Student: The target is an Immunity protein 63 domain-containing protein from Mycobacteriaceae: MKSLLEFFLHYLDFLYLDPRYHVTDSTTSGDPTTNASLTLTGPLISLELTNDRGQFGFAIAPTALAESPDNWFRATLIRQYLDDYDETNVVSPDETVAWIRSNRDRIEQLFVEGEAEHSCEELINLAKALAIKYFGPPQG

The starting design is a 71-residue minibinder: MSLKEIIIKRLRFYSKFLGENGEFFIQSLENIEEDEENKSLLELIKSSVDKLIEKAKSNPDYEKAAKEQYQ

Computed backbone of the complex, before any changes:
Amino acid sequence: MKSLLEFFLHYLDFLYLDPRYHVTDSTTSGDPTTNASLTLTGPLISLELTNDRGQFGFAIAPTALAESPDNWFRATLIRQYLDDYDETNVVSPDETVAWIRSNRDRIEQLFVEGEAEHSCEELINLAKALAIKYFGPPQG
Amino acid sequence: MSLKEIIIKRLRFYSKFLGENGEFFIQSLENIEEDEENKSLLELIKSSVDKLIEKAKSNPDYEKAAKEQYQ
Repeated sequence: MKSLLEFFLHYLDFLYLDPRYHVTDSTTSGDPTTNASLTLTGPLISLELTNDRGQFGFAIAPTALAESPDNWFRATLIRQYLDDYDETNVVSPDETVAWIRSNRDRIEQLFVEGEAEHSCEELINLAKALAIKYFGPPQG
Repeated sequence: MSLKEIIIKRLRFYSKFLGENGEFFIQSLENIEEDEENKSLLELIKSSVDKLIEKAKSNPDYEKAAKEQYQ
């Protein structure tokens, strides 16, 4: 847990120093020593940072549609959608954050009012196509 | 007064500008013991809190955002 908070403070300052973004969910306030998650909510996107036994993960949703878990997408999927960068490439958590930092405006534009539902449908369809590529067609 | 207590006191003093982010830092600090193992973490938290407070004091958007969070 301390490692998630250190990562957040060190690398995600562009979000928590932005008055448009605020922490809306956190296990760090209850149990900072083990597995943890942290959600930042902005006007267009919400971002979840997770640490599962040292494995950092990033998920992003349009804030207006964030109540549905189906509308949360791993940052590497969004990168494949926007940049055609293969999500199976091994990248460090630092590189993933650097990509998000450099591309925040592009990500927010995916999820502006009027576009967010279409973008979610395209990301869902991309995730399905990739799952078929990795694991074959679903059996049930 | 310990470093942890100093940071929490500052966060409470500026709470109307910080909203939920201020509460997040307070709750996080309350769960961190002040020992040698956590010294570098507490110093990082202090630095981050100082930056946040400085920006919040100079920008009315922080007070507006904080008020909206408490609605």

How does it sit?

Tutor: All structures and binding outcomes here are computed predictions, not measurements. On binder helix 2, N21 hydrogen-bonds to the target's backbone, while F24 and F25 cover a hydrophobic patch. Helix 3 runs from target K2 to L17, and helix 4 rests on target P19 and H22.

Student: Binder N21 bonds to the backbone of target Y21 and V23, and binder K55 touches target L17. What would you expect from N21F+K55M?

Tutor: Expect weaker binding, likely. F21 lies against target Y16, H22, V23 and L40, while M55 only grazes target L17. The ring's packing may not repay the lost hydrogen bonds, though either substitution could contribute.

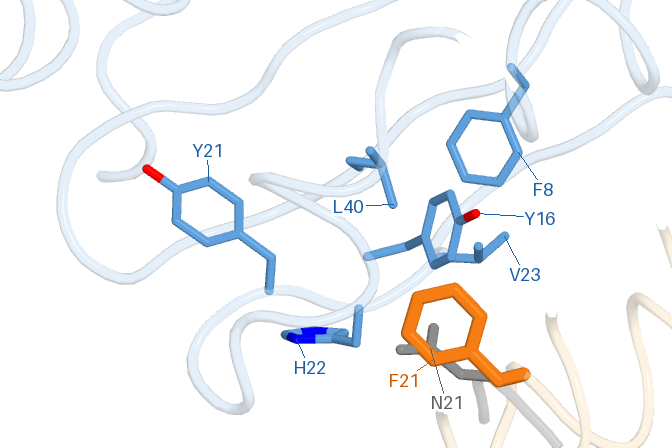
N21F near target Y16, H22 and V23, with the old side chain gray, the new one orange and target residues blue. Here and below, any dashes link polar atoms that lie close in one sampled model; the text counts only contacts that most of the models share.

Student: Binder F24 sits on target L5, F8, V23 and L38, F25 on target L9 and Y16, and L41 on target K2, L5 and E6. Does F24Y+F25N+L41F hold on as well?

Tutor: No, it is predicted to hold far less well, with no reliable placement. Polar groups on the hydrophobic patch, or extra bulk at 41, could be responsible.

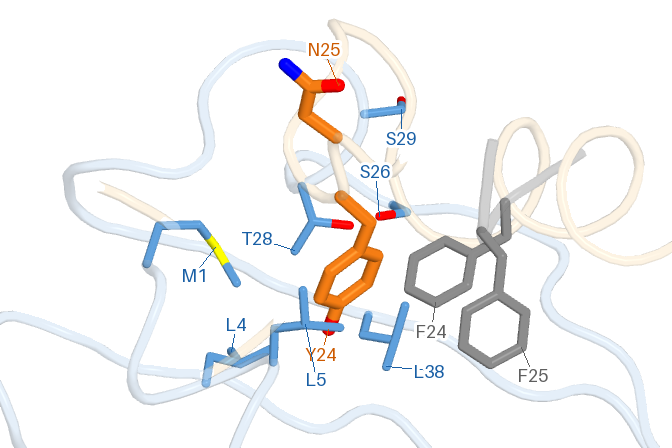
F24Y+F25N, overlaid on the earlier pose, near target L5, S26 and L38.

Student: Does N31L+L41W lose affinity? It replaces that same leucine, plus binder N31, which has no lasting contact.

Tutor: Yes, predicted affinity falls sharply, and the pose is uncertain. Tryptophan may be too large to lie against the target's helix.

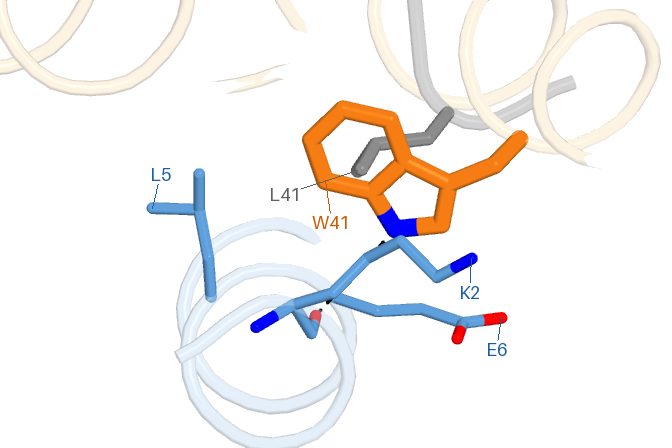
L41W beside target K2, L5 and E6.

Student: Binder E20 skims target H22 to T24, S28 skims target L5, and Y62 bonds to target L17's backbone and touches P19. Does E20T+S28H+Y62D improve or worsen binding?

Tutor: It worsens predicted binding. T20 bonds to target V23's backbone and H28 to target S26, but D62 hardly reaches the target, and binder N21 loses a backbone bond. Losing the ring at 62 plausibly outweighs the gains.

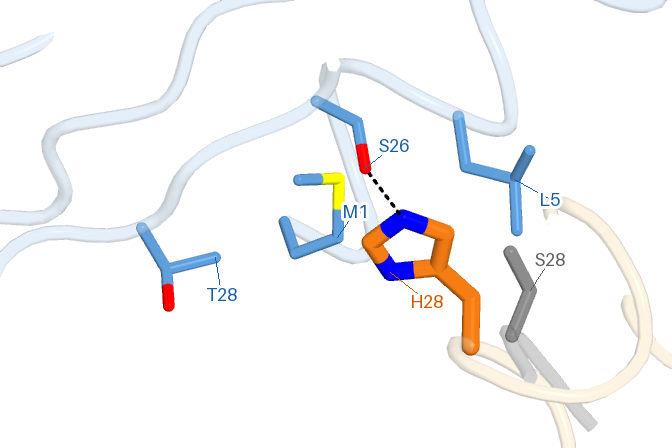
S28H near target M1, L5 and S26.

Student: N21F+Y62S replaces the binder's backbone-bonding asparagine and tyrosine together. How does it compare with the running best, still the starting design?

Tutor: It is modelled to bind worse. F21 meets target F8, Y16 and V23, while S62 makes no stable contact. The missing hydrogen bonds are a likely cost.

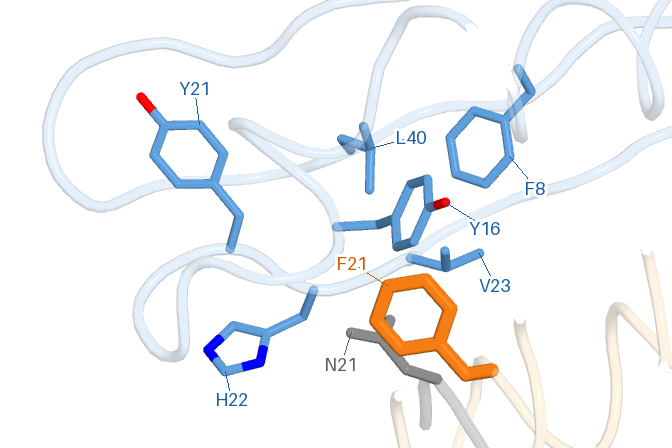
N21F among target F8, Y16 and V23.

Student: Binder F25 touches target L9 and Y16, and L44 touches target E6 and L9. What would you anticipate from F25Y+L44F?

Tutor: A steep predicted decline, with no dependable pose. Both side chains grow and might crowd target L9.

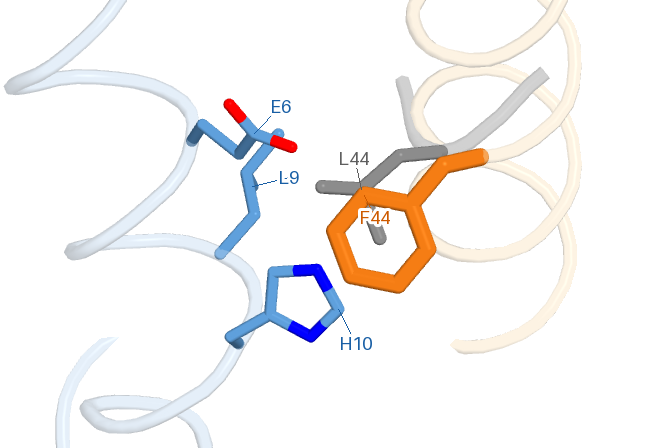
L44F beside target E6, L9 and H10.

Student: What would you expect from F24V+Q27R+N31Q? Of these binder residues, only F24, on the hydrophobic patch, has steady contacts.

Tutor: Expect much weaker binding. No convincing arrangement emerges, but valine probably cannot fill the space the ring occupies.

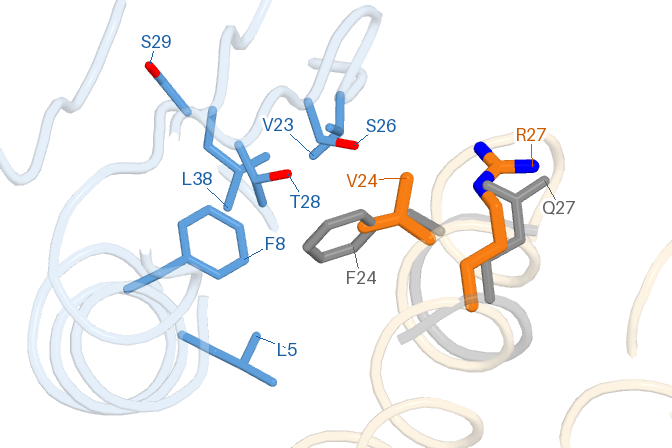
F24V+Q27R near target L5, F8, V23 and L38.

Student: Binder E20 only brushes the target strand around V23, and D61 touches target P19. Does E20N+D61E hold on as well?

Tutor: Yes, and even better in the prediction, so it becomes the running best. N20 touches target H22 and bonds to V23's backbone, E61 keeps target P19, and binder N21 adds a bond to target Y16's backbone. An amide can donate hydrogen bonds as a carboxylate cannot, which may suit this strand, though neither substitution is tested alone.

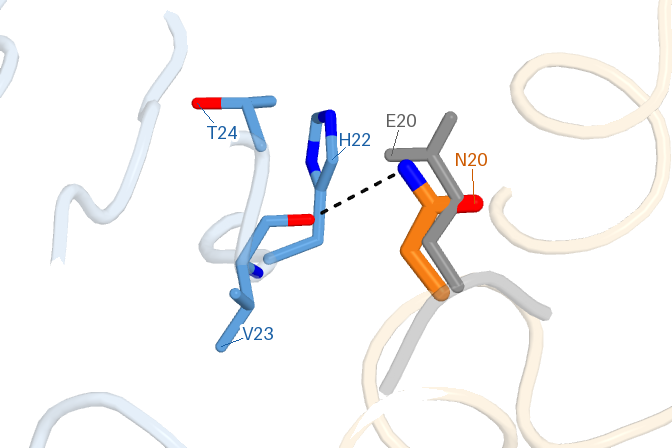
E20N beside target H22, V23 and T24.

Student: Binder N21 now bonds to target Y16, Y21 and V23, and K55 still touches target L17. Does N21L+K55L lose affinity?

Tutor: Yes, computed affinity drops. L55 keeps target L17, and L21 touches target F8 and V23 without those bonds. Leucine is about asparagine's size, suggesting that the amide is what matters.

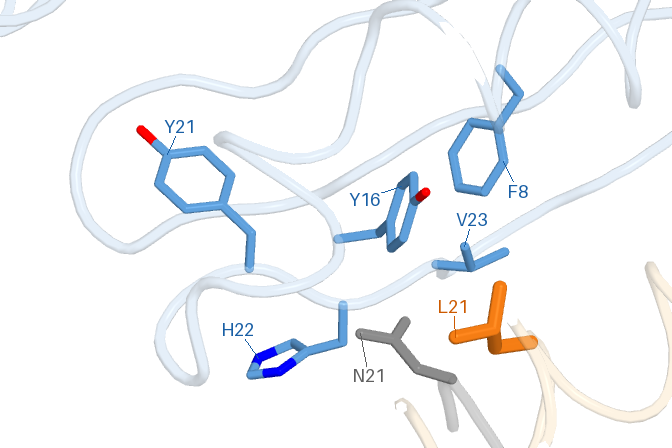
N21L near target F8, Y16, Y21 and V23.

Student: Binder I45 rests on target L5 and L9, and Q69 on target H22. Does I45T+Q69A improve or worsen binding?

Tutor: It greatly worsens predicted binding. T45 retains only target L9, while A69 still reaches target H22. Binder N20 and Y62 lose their backbone bonds, so the smaller side chains may let the whole binder shift.

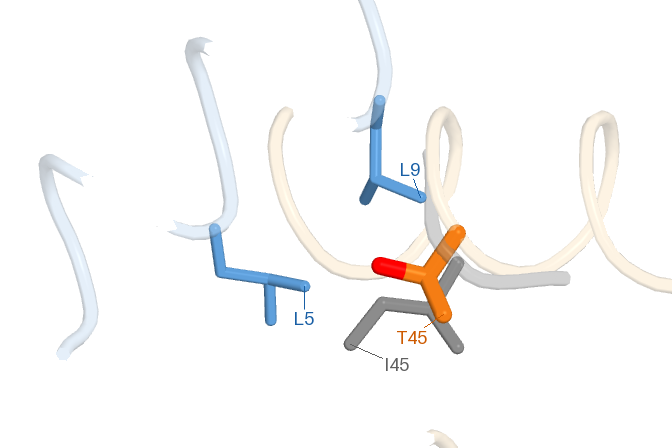
I45T beside target L5 and L9.

Student: Binder L42 has no steady target partner, and S48 hydrogen-bonds to target Y16. How does L42I+S48E compare with the running best?

Tutor: It is predicted to bind better, and both substitutions carry forward. E48 keeps that bond and also reaches target L9, while I42 stays off the interface. The longer side chain may add enough packing to offset the like charge of nearby target D13, though I42 could help indirectly.

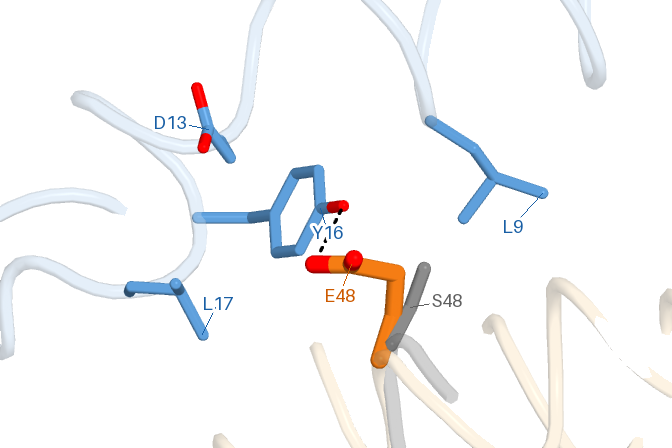
S48E near target L9, D13 and Y16.

Student: Binder N20 engages target H22 and V23, F25 covers target L9 and Y16, and K51 grazes target L17. What would you anticipate from N20Q+F25V+K51D?

Tutor: A large decline in modelled binding. Q20 loses the backbone bond, V25 meets target L5 and F8 instead, and D51 has no stable contact. Glutamine may be too long for the bond, and valine too short to replace the ring.

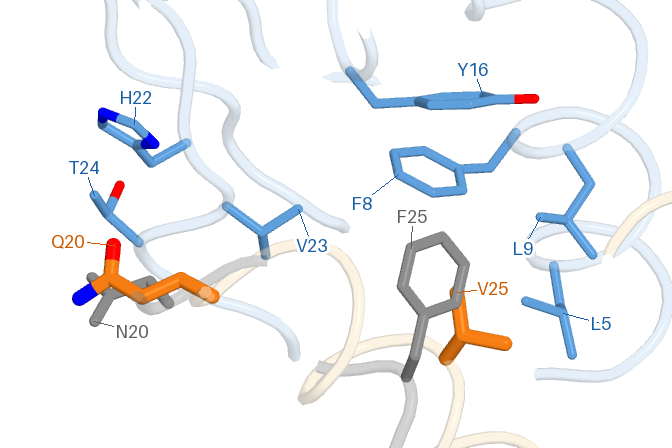
F25V+N20Q near target L5, F8, H22 and V23.

Student: What would you expect from N21L+F24L+Y62L? Binder N21 and Y62 bond to the target's backbone, and F24 fills the hydrophobic patch.

Tutor: Expect far weaker binding. L21 packs without those bonds, L24 keeps only target L38, and L62 only target P19. Hydrophobicity alone seems unable to replace shape and hydrogen bonding.

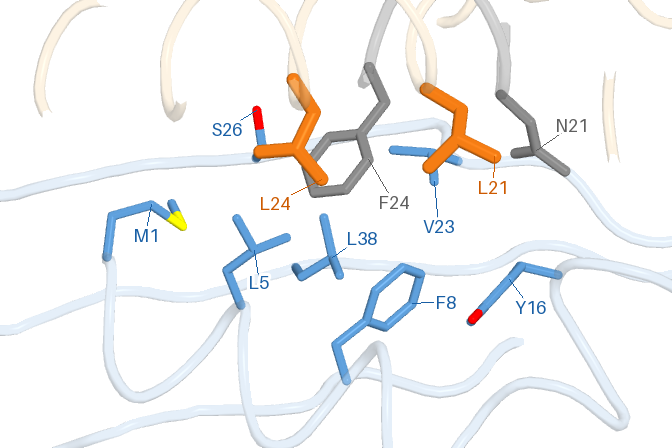
F24L+N21L near target F8, Y16, V23 and L38.

Student: Binder L41 now touches target K2 and E6, and Y62 touches target L17 and P19. Does L41N+Y62I hold on as well?

Tutor: No, its predicted hold is much poorer, and its position is unresolved. Asparagine may pack poorly on the nonpolar stems of those charged residues, and isoleucine lacks a ring's broad face.

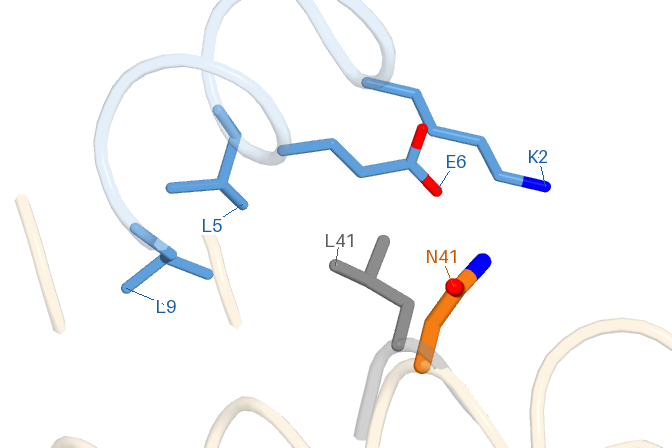
L41N, overlaid on the earlier pose, near target K2, L5 and E6.

Student: Does F24V+Y62F lose affinity? It changes the binder's rings on the hydrophobic patch and on target P19.

Tutor: Yes, a great deal of predicted affinity is lost, leaving no trustworthy pose. F24V also appears in an earlier round with a steep decline, making it the likelier cause.

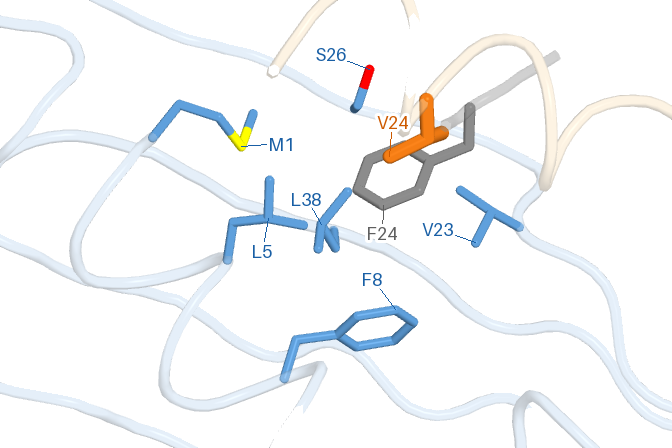
F24V among target L5, F8, V23 and L38.

Student: Binder I32, in a loop, brushes target L5, Y62 bonds to target L17's backbone, and E68 has no regular contact. Does I32L+Y62F+E68K improve or worsen binding?

Tutor: It improves predicted binding and becomes the running best. L32 reaches target K2, F62 lies on target L17, D18 and P19, and K68 stays free. Binder F25 and L41 gain target F8 and L5, respectively. Credit cannot be divided, but tyrosine's hydroxyl looks dispensable, which again points to F24V in the previous round.

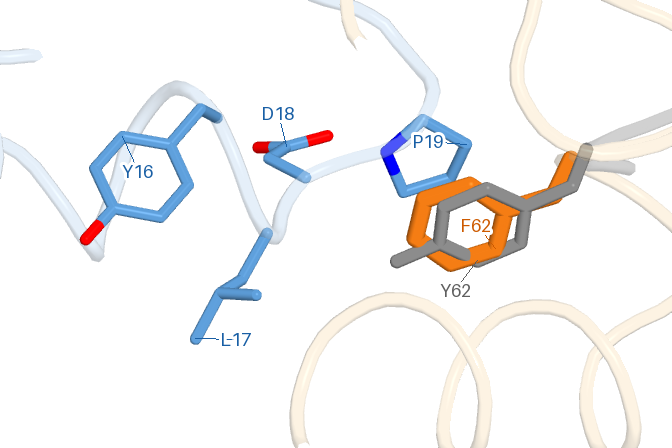
Y62F beside target L17, D18 and P19.

Student: Binder L52 and F62 both touch target L17, and F62 also covers the adjoining loop. What would you anticipate from L52Q+F62I?

Tutor: A severe predicted decline, with no settled placement. A polar residue at 52 and no ring at 62 probably strip the hydrophobic cover from target L17.

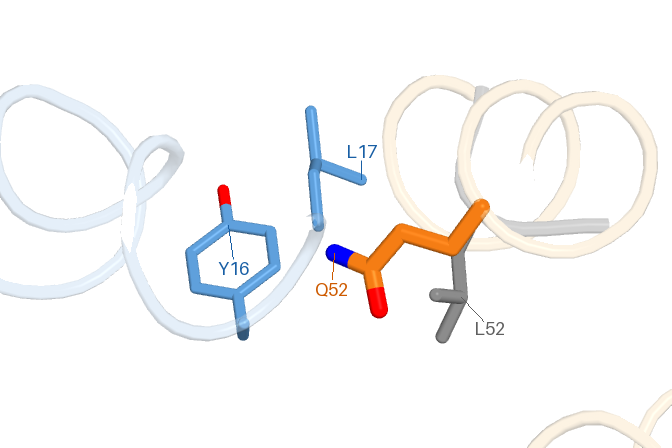
L52Q, overlaid on the earlier pose, near target Y16 and L17.

Student: Which design is best overall?

Tutor: The one carrying E20N+I32L+L42I+S48E+D61E+Y62F+E68K, which has a confidently modelled interface and is predicted to bind far better than the start: MSLKEIIIKRLRFYSKFLGNNGEFFIQSLENLEEDEENKSLIELIKSEVDKLIEKAKSNPEFEKAAKKQYQ

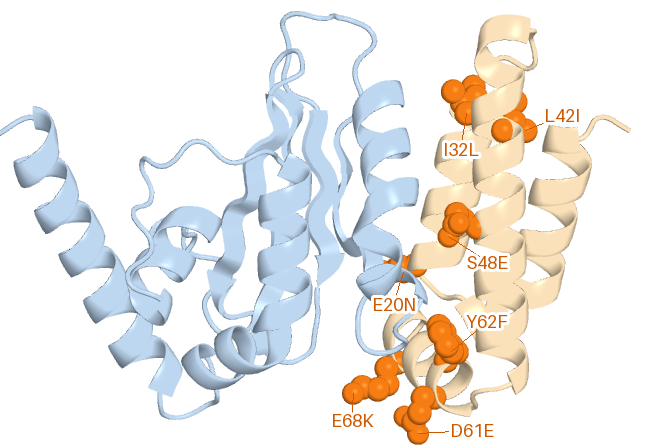
The final complex, with the target pale blue, the binder pale orange and side chains that differ from the start as orange spheres.

Student: What does this target want from a binder?

Tutor: The predictions favor asparagines at binder 20 and 21, bonding to the target's backbone around V23, and phenylalanines at 24 and 25, covering target L5, F8, L9, Y16, V23 and L38. Along helix 3 they favor medium aliphatic side chains at 41, 44, 45 and 52, with glutamate at 48 bonding to target Y16. Binder L32, E37 and N38 surround target K2, and an aromatic ring at 62 suits the target's P19 loop.

Because substitutions come in groups, these preferences are inferences. They argue against hydrophobic replacements at 21, smaller or more polar residues at 24 and 25, rings at 41 and 44, polar residues at 41, 45 and 52, and losing the ring at 62.